Biochemist: This site on the addiction module toxin RelE mixes acidic side chains with hydrophobic ones. How does a 68-residue minibinder cover the nonpolar surface without stranding those charges away from water?

The target: MAWDVVFYRAVEGTIPAADFLDSCPTKVEAEMLATLEAVAEAPQPKFSGGGKWEAMHGDMNGYYEVRAQGPKREQFRLFCILENADRTELDRRGLPGPAIAVITGMRKPSRTKFSAGDYKRARRLGDDYKSKVPRSIAI

The starting binder: NVEIRNKIEREEDKRFLEELKELLREKYGSLEGIAYIKFVPFGDDIVVFRVLLKNGILKIARRKRKKR

Predicted structure:
Amino acid sequence: MAWDVVFYRAVEGTIPAADFLDSCPTKVEAEMLATLEAVAEAPQPKFSGGGKWEAMHGDMNGYYEVRAQGPKREQFRLFCILENADRTELDRRGLPGPAIAVITGMRKPSRTKFSAGDYKRARRLGDDYKSKVPRSIAI
Amino acid sequence: NVEIRNKIEREEDKRFLEELKELLREKYGSLEGIAYIKFVPFGDDIVVFRVLLKNGILKIARRKRKKR
Repeated sequence: MAWDVVFYRAVEGTIPAADFLDSCPTKVEAEMLATLEAVAEAPQPKFSGGGKWEAMHGDMNGYYEVRAQGPKREQFRLFCILENADRTELDRRGLPGPAIAVITGMRKPSRTKFSAGDYKRARRLGDDYKSKVPRSIAI
Repeated sequence: NVEIRNKIEREEDKRFLEELKELLREKYGSLEGIAYIKFVPFGDDIVVFRVLLKNGILKIARRKRKKR
């Protein structure tokens, strides 16, 4: 029943989401990890606004975000893709079962917005992840 | 044996880590499939461990500290 959480590994060998989490205040990292654990245990792709886990829309359709707030109300995000396919396809992708693939993270000061370019960079990483068979995941 | 990230200074937290290692050993037969365990303390009451398996799977273990 529970989903796995996997980290995307980029072409140059870096793990963007792990690097992002390592850069976060400890409290923010712990909160984001707790959210991922909770979603993985009982995946619920829909949340009312203001939640810690939300489906994204528009150009980011198909992505999910983990949301956290840090000191000075700085905003933190992890962008994720849900892998839910039949066993044959999961095997082809190199996944042991349904998974939350954590692609990358971003942070911004309070009362600011991520740019279209910020989102495009995240999508390039997600596109690279989706282009690989088997998926490129962290070790 | 397995890489532990972030320093653990409290004895209670060290006990949590050893308990986690034992659970992982029981579940997987050894710790050889574990890339690292990261200690992520969370306030006064909760500690979190981020466990990365060599196959890319992330496991999260939470423990609650005893009250004084």

Structural biologist: We can compare each variant with the baseline, the best design so far. All structures and outcomes here are computed, not measured.

Biochemist: Gain, loss or no change from Val40Arg in the binder?

Structural biologist: A predicted loss. Val40, on the first strand, rests against target Glu29 and Ala30. The variant has no reliable placement, possibly because arginine is too large to fit against that helix.

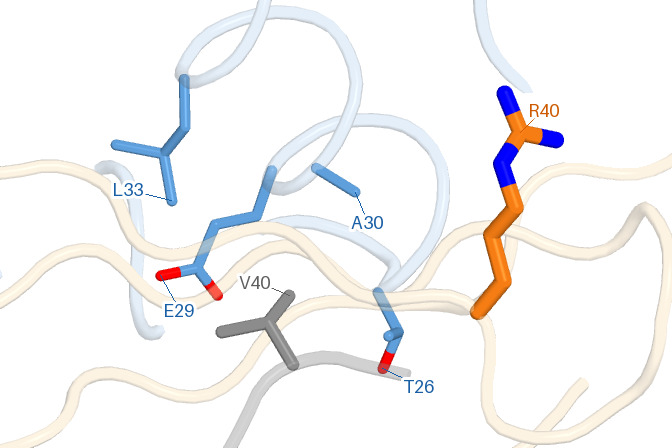
Val40Arg overlaid on the baseline pose, with the old side chain gray, the new one orange, and target Thr26, Glu29, Ala30 and Leu33 blue. Dashes in these pictures mark polar contacts in a single prediction; some don't hold up in repeat predictions, and the text doesn't count them.

Biochemist: Is Lys38Tyr worth making?

Structural biologist: Probably not; binding is predicted to fall. This first-strand lysine forms salt bridges with target Asp22 and Glu29. Tyrosine's contacts are uncertain, but a neutral ring cannot replace that charge pairing.

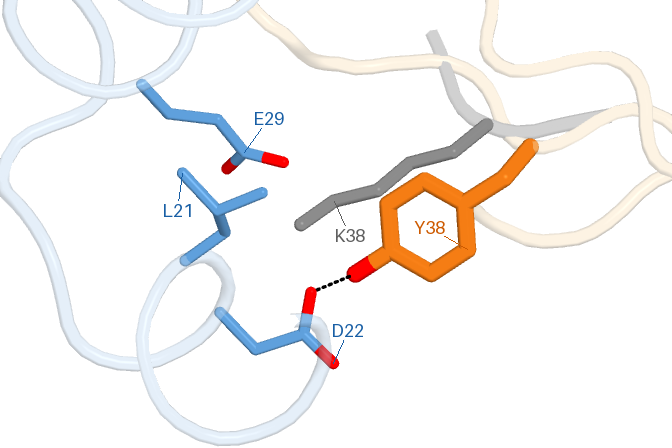
Lys38Tyr with target Leu21, Asp22 and Glu29.

Biochemist: Would Asn55Asp help or hurt the interaction?

Structural biologist: Hurt, by prediction. Asn55, in a binder loop, only grazes target Ile137, Ala138 and Ile139. With no dependable pose for the variant, those faint contacts leave the loss unexplained.

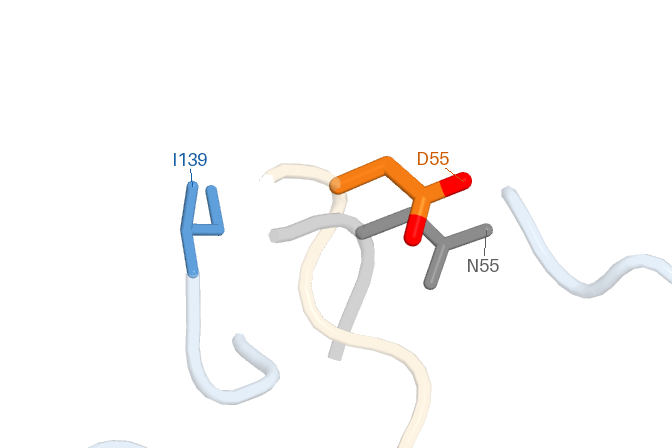
Asn55Asp beside target Ile139.

Biochemist: Gain or loss from Lys38Asn?

Structural biologist: A computed loss, with no settled pose. Asparagine is polar but cannot form salt bridges with target Asp22 and Glu29. Both large and small neutral replacements lose, suggesting that lysine's charge matters.

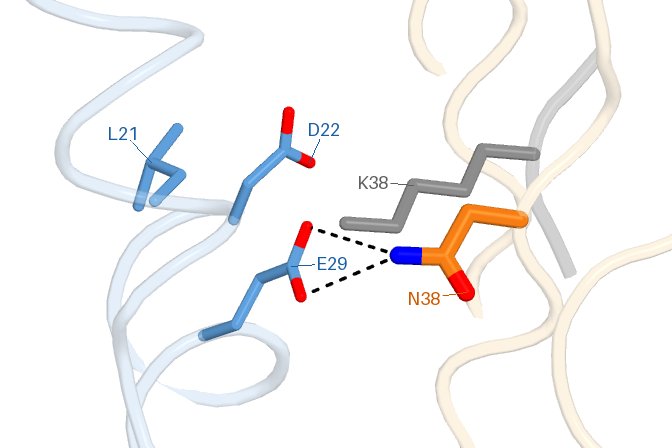
Lys38Asn with target Leu21, Asp22 and Glu29.

Biochemist: What about Arg62His? Worth it?

Structural biologist: Probably not; weaker binding is expected. Arg62, on the third strand, pairs with target Glu37. The shorter, mostly neutral histidine may give up that salt bridge without compensation, though its placement is unclear.

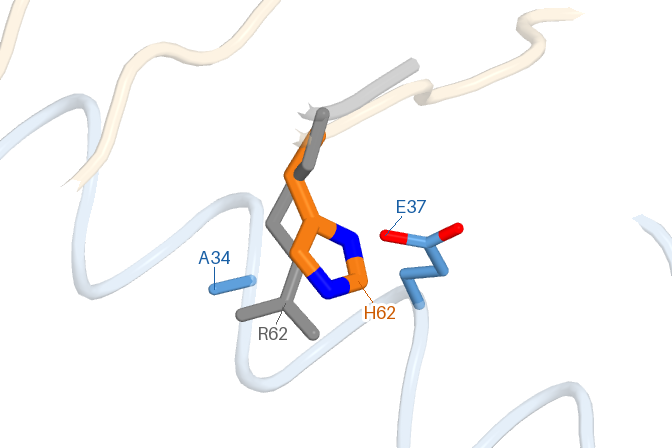
Arg62His near target Ala34 and Glu37.

Biochemist: Does Ile60Leu help or hurt?

Structural biologist: It is predicted to hurt. Ile60 lies on the third strand against target Leu33 and Glu37. Leucine's contacts are unresolved, but it is equally large, so shape probably matters. Isoleucine branches nearer the backbone, which also suits strands.

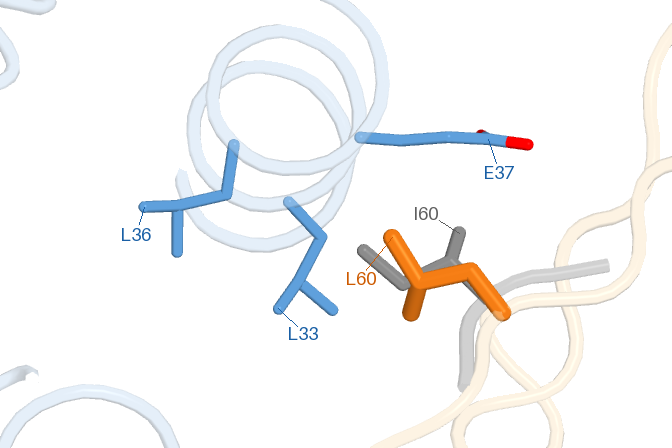
Ile60Leu with target Leu33, Leu36 and Glu37.

Biochemist: Gain, loss or no change from Ile57Arg?

Structural biologist: A modelled loss. Ile57, also on the third strand, meets target Asp4 and Pro96. Despite that nearby acid, arginine yields no trustworthy pose, perhaps because compact nonpolar packing counts for more here.

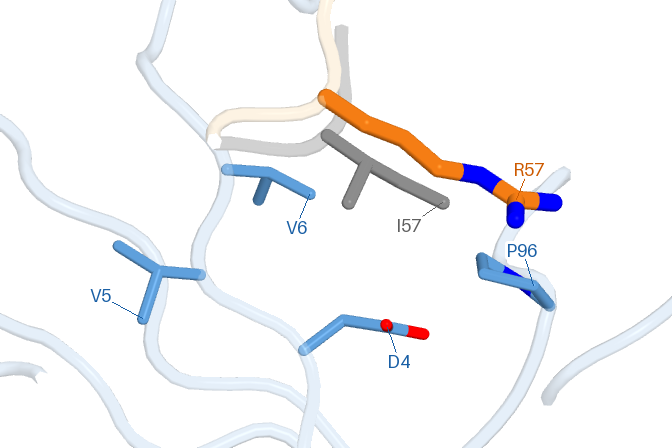
Ile57Arg with target Asp4, Val5, Val6 and Pro96.

Biochemist: Is Ile57Lys worthwhile?

Structural biologist: Probably not; predicted binding drops, and the pose is again uncertain. Binder Lys59 already pairs with target Asp4, so another cation may add little while sacrificing isoleucine's fit against target Pro96.

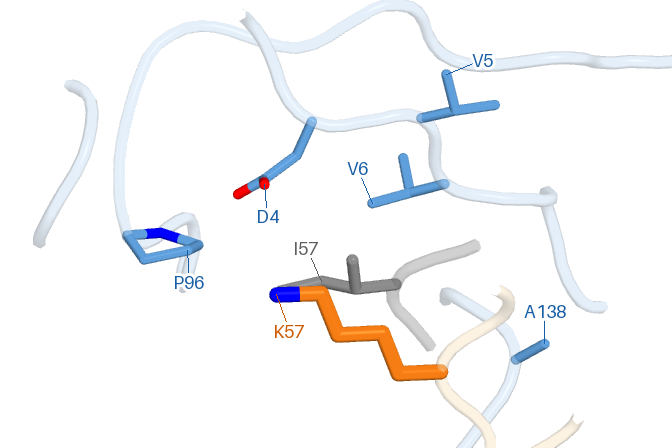
Ile57Lys with target Asp4, Val5, Val6, Pro96 and Ala138.

Biochemist: Would Asn55Ile help or hurt?

Structural biologist: Hurt, the prediction says. Asparagine merely brushes the target's tail, and the variant cannot be placed reliably. Since aspartate also loses, asparagine may support the shape of the binder's loop.

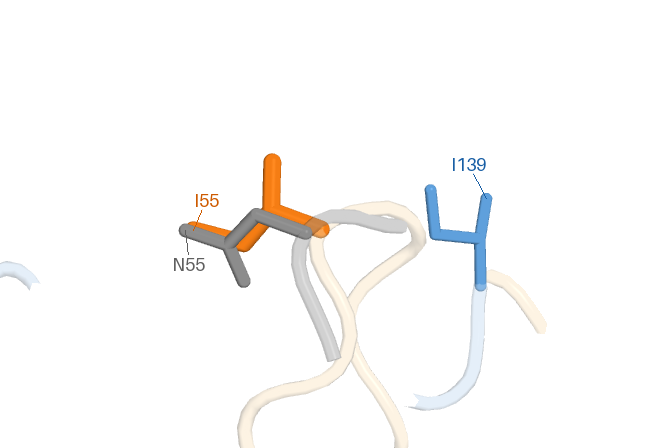
Asn55Ile beside target Ile139.

Biochemist: Any gain or loss from Leu53Met?

Structural biologist: Essentially no predicted change. Leu53, on the second strand, skims target Ala138, while methionine makes no lasting contact. Elsewhere, binder Val48 gains contact with target Leu33, and binder Lys54 loses target Ile139. The baseline keeps leucine.

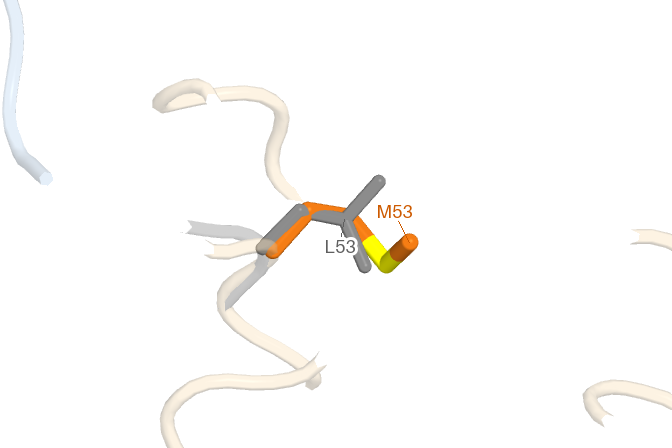
Leu53Met, with no target residue close enough to draw.

Biochemist: And Gly56Tyr, is that worth it?

Structural biologist: Probably not; binding is expected to weaken. Gly56, on the third strand, makes a backbone hydrogen bond with target Ala138. A bulky ring might obstruct that close approach, although the variant's pose is unresolved.

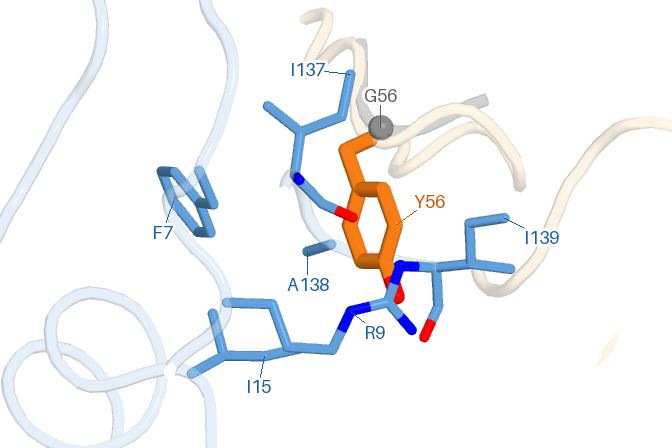
Gly56Tyr overlaid on the baseline pose, with target Phe7, Arg9, Ile15, Ile137, Ala138 and Ile139.

Biochemist: Help or harm from Arg50His?

Structural biologist: Predicted harm. From the second strand, Arg50 forms salt bridges with target Asp22 and Glu29 and leans on Leu33. Histidine gives no convincing pose and probably lacks the reach and charge for both jobs.

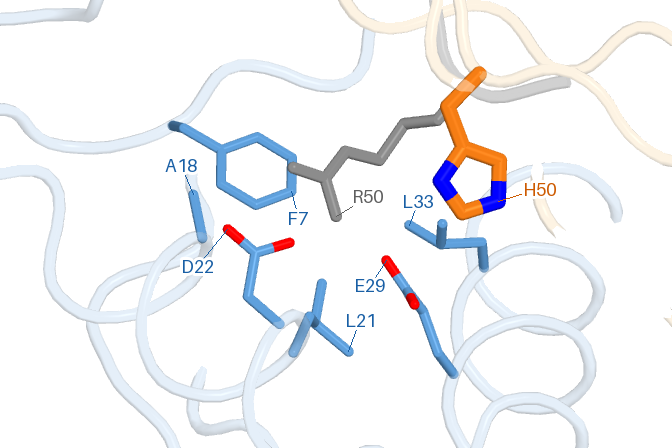
Arg50His with target Phe7, Ala18, Leu21, Asp22, Glu29 and Leu33.

Biochemist: Gain, loss or no change from Phe42Met?

Structural biologist: A large predicted gain. In this binder loop, phenylalanine touches target Lys27 and Ala30, whereas methionine touches Ala30 and Glu31. Binder Val48 now meets target Ala30 and Leu33, and binder Arg50 reaches target Phe7, though binder Lys54 loses target Ile139. A flexible chain may let the sheet settle closer than a rigid ring allows. This variant becomes the baseline.

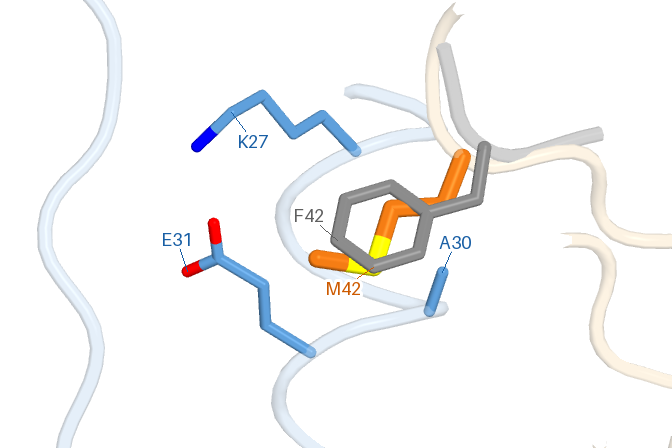
Phe42Met with target Lys27, Ala30 and Glu31.

Biochemist: Is Arg62Ile worth adding?

Structural biologist: Probably, yes. A large gain in binding is predicted. In this baseline, Arg62 rests on target Ala34 and no longer has its salt bridge to Glu37. Isoleucine nestles against both, plausibly using alanine's methyl group and glutamate's nonpolar stem. Histidine would suit such packing less well, though that edit belongs to a different baseline. Ile62 carries forward with Met42.

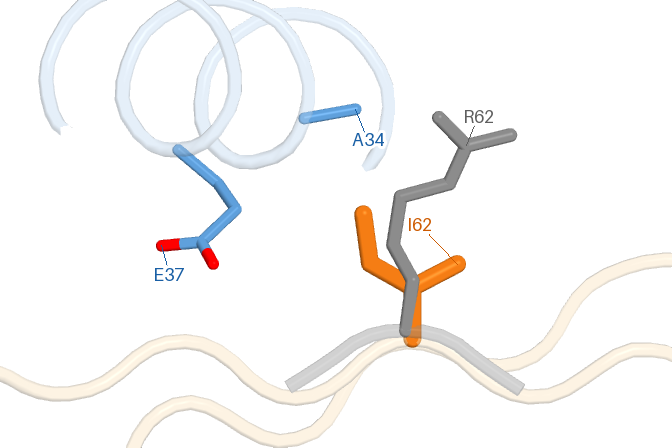
Arg62Ile near target Ala34 and Glu37.

Biochemist: Would Gly43Asp help or hurt?

Structural biologist: Help, according to the prediction. The loop glycine has no persistent target contact, and aspartate only just reaches target Lys27. Charge attraction or a less floppy loop could contribute, but no salt bridge is evident. Asp43 joins the baseline.

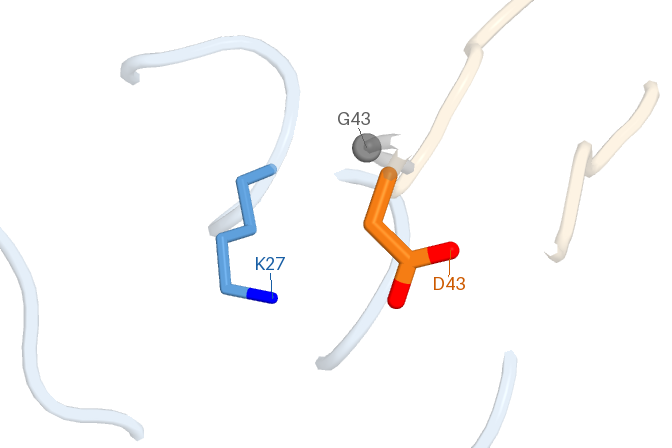
Gly43Asp beside target Lys27.

Biochemist: Gain or loss from Asp43Trp?

Structural biologist: A large predicted loss. Both side chains only graze target Lys27, so contacts alone don't explain it. Tryptophan may remove a useful charge while leaving a large hydrophobic ring exposed. Aspartate stays.

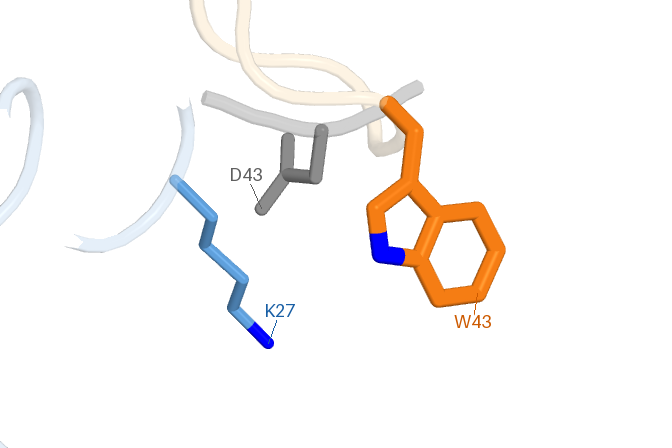
Asp43Trp beside target Lys27.

Biochemist: Which design comes out best overall?

Structural biologist: Phe42Met + Arg62Ile + Gly43Asp, which has a confidently modelled interface and is predicted to bind far better than the start.

Its sequence: NVEIRNKIEREEDKRFLEELKELLREKYGSLEGIAYIKFVPMDDDIVVFRVLLKNGILKIAIRKRKKR

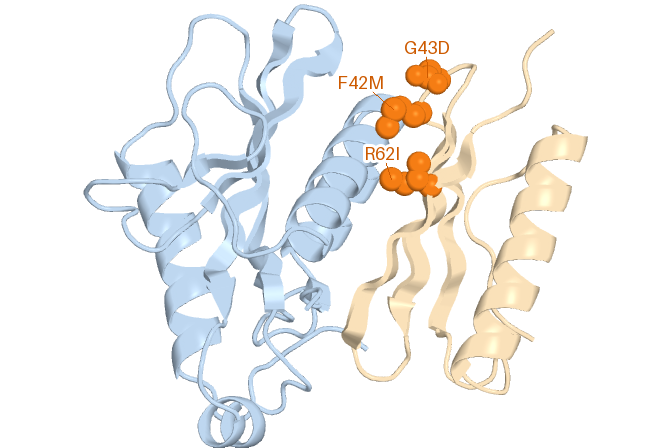
The whole final complex, with the target pale blue, the binder pale orange, and side chains that differ from the start as orange spheres.

Biochemist: So what does this target want from a binder?

Structural biologist: The predictions favor a sheet that combines long cations with closely fitted nonpolar side chains. Binder Lys38 and Arg50 answer target Asp22 and Glu29, while binder Lys59 pairs with target Asp4. Along the target helix, they favor branched Val40, Val48, Ile60 and Ile62 on the binder, with flexible Met42 and small, acidic Asp43 in the loop. At the sheet's edge, binder Ile57 covers target Pro96, and binder Leu58 makes a backbone hydrogen bond with target Val5 while touching Phe7. The roles of Val48, Leu58 and Lys59 rest on modelled contacts alone.

On the binder, the predictions favor keeping Asn55 and Gly56. They argue against removing the charge at 38 or 50, putting long cations at 40 or 57, shifting the branch at 60, using histidine at 62, or placing bulky aromatic rings at 42 or 43.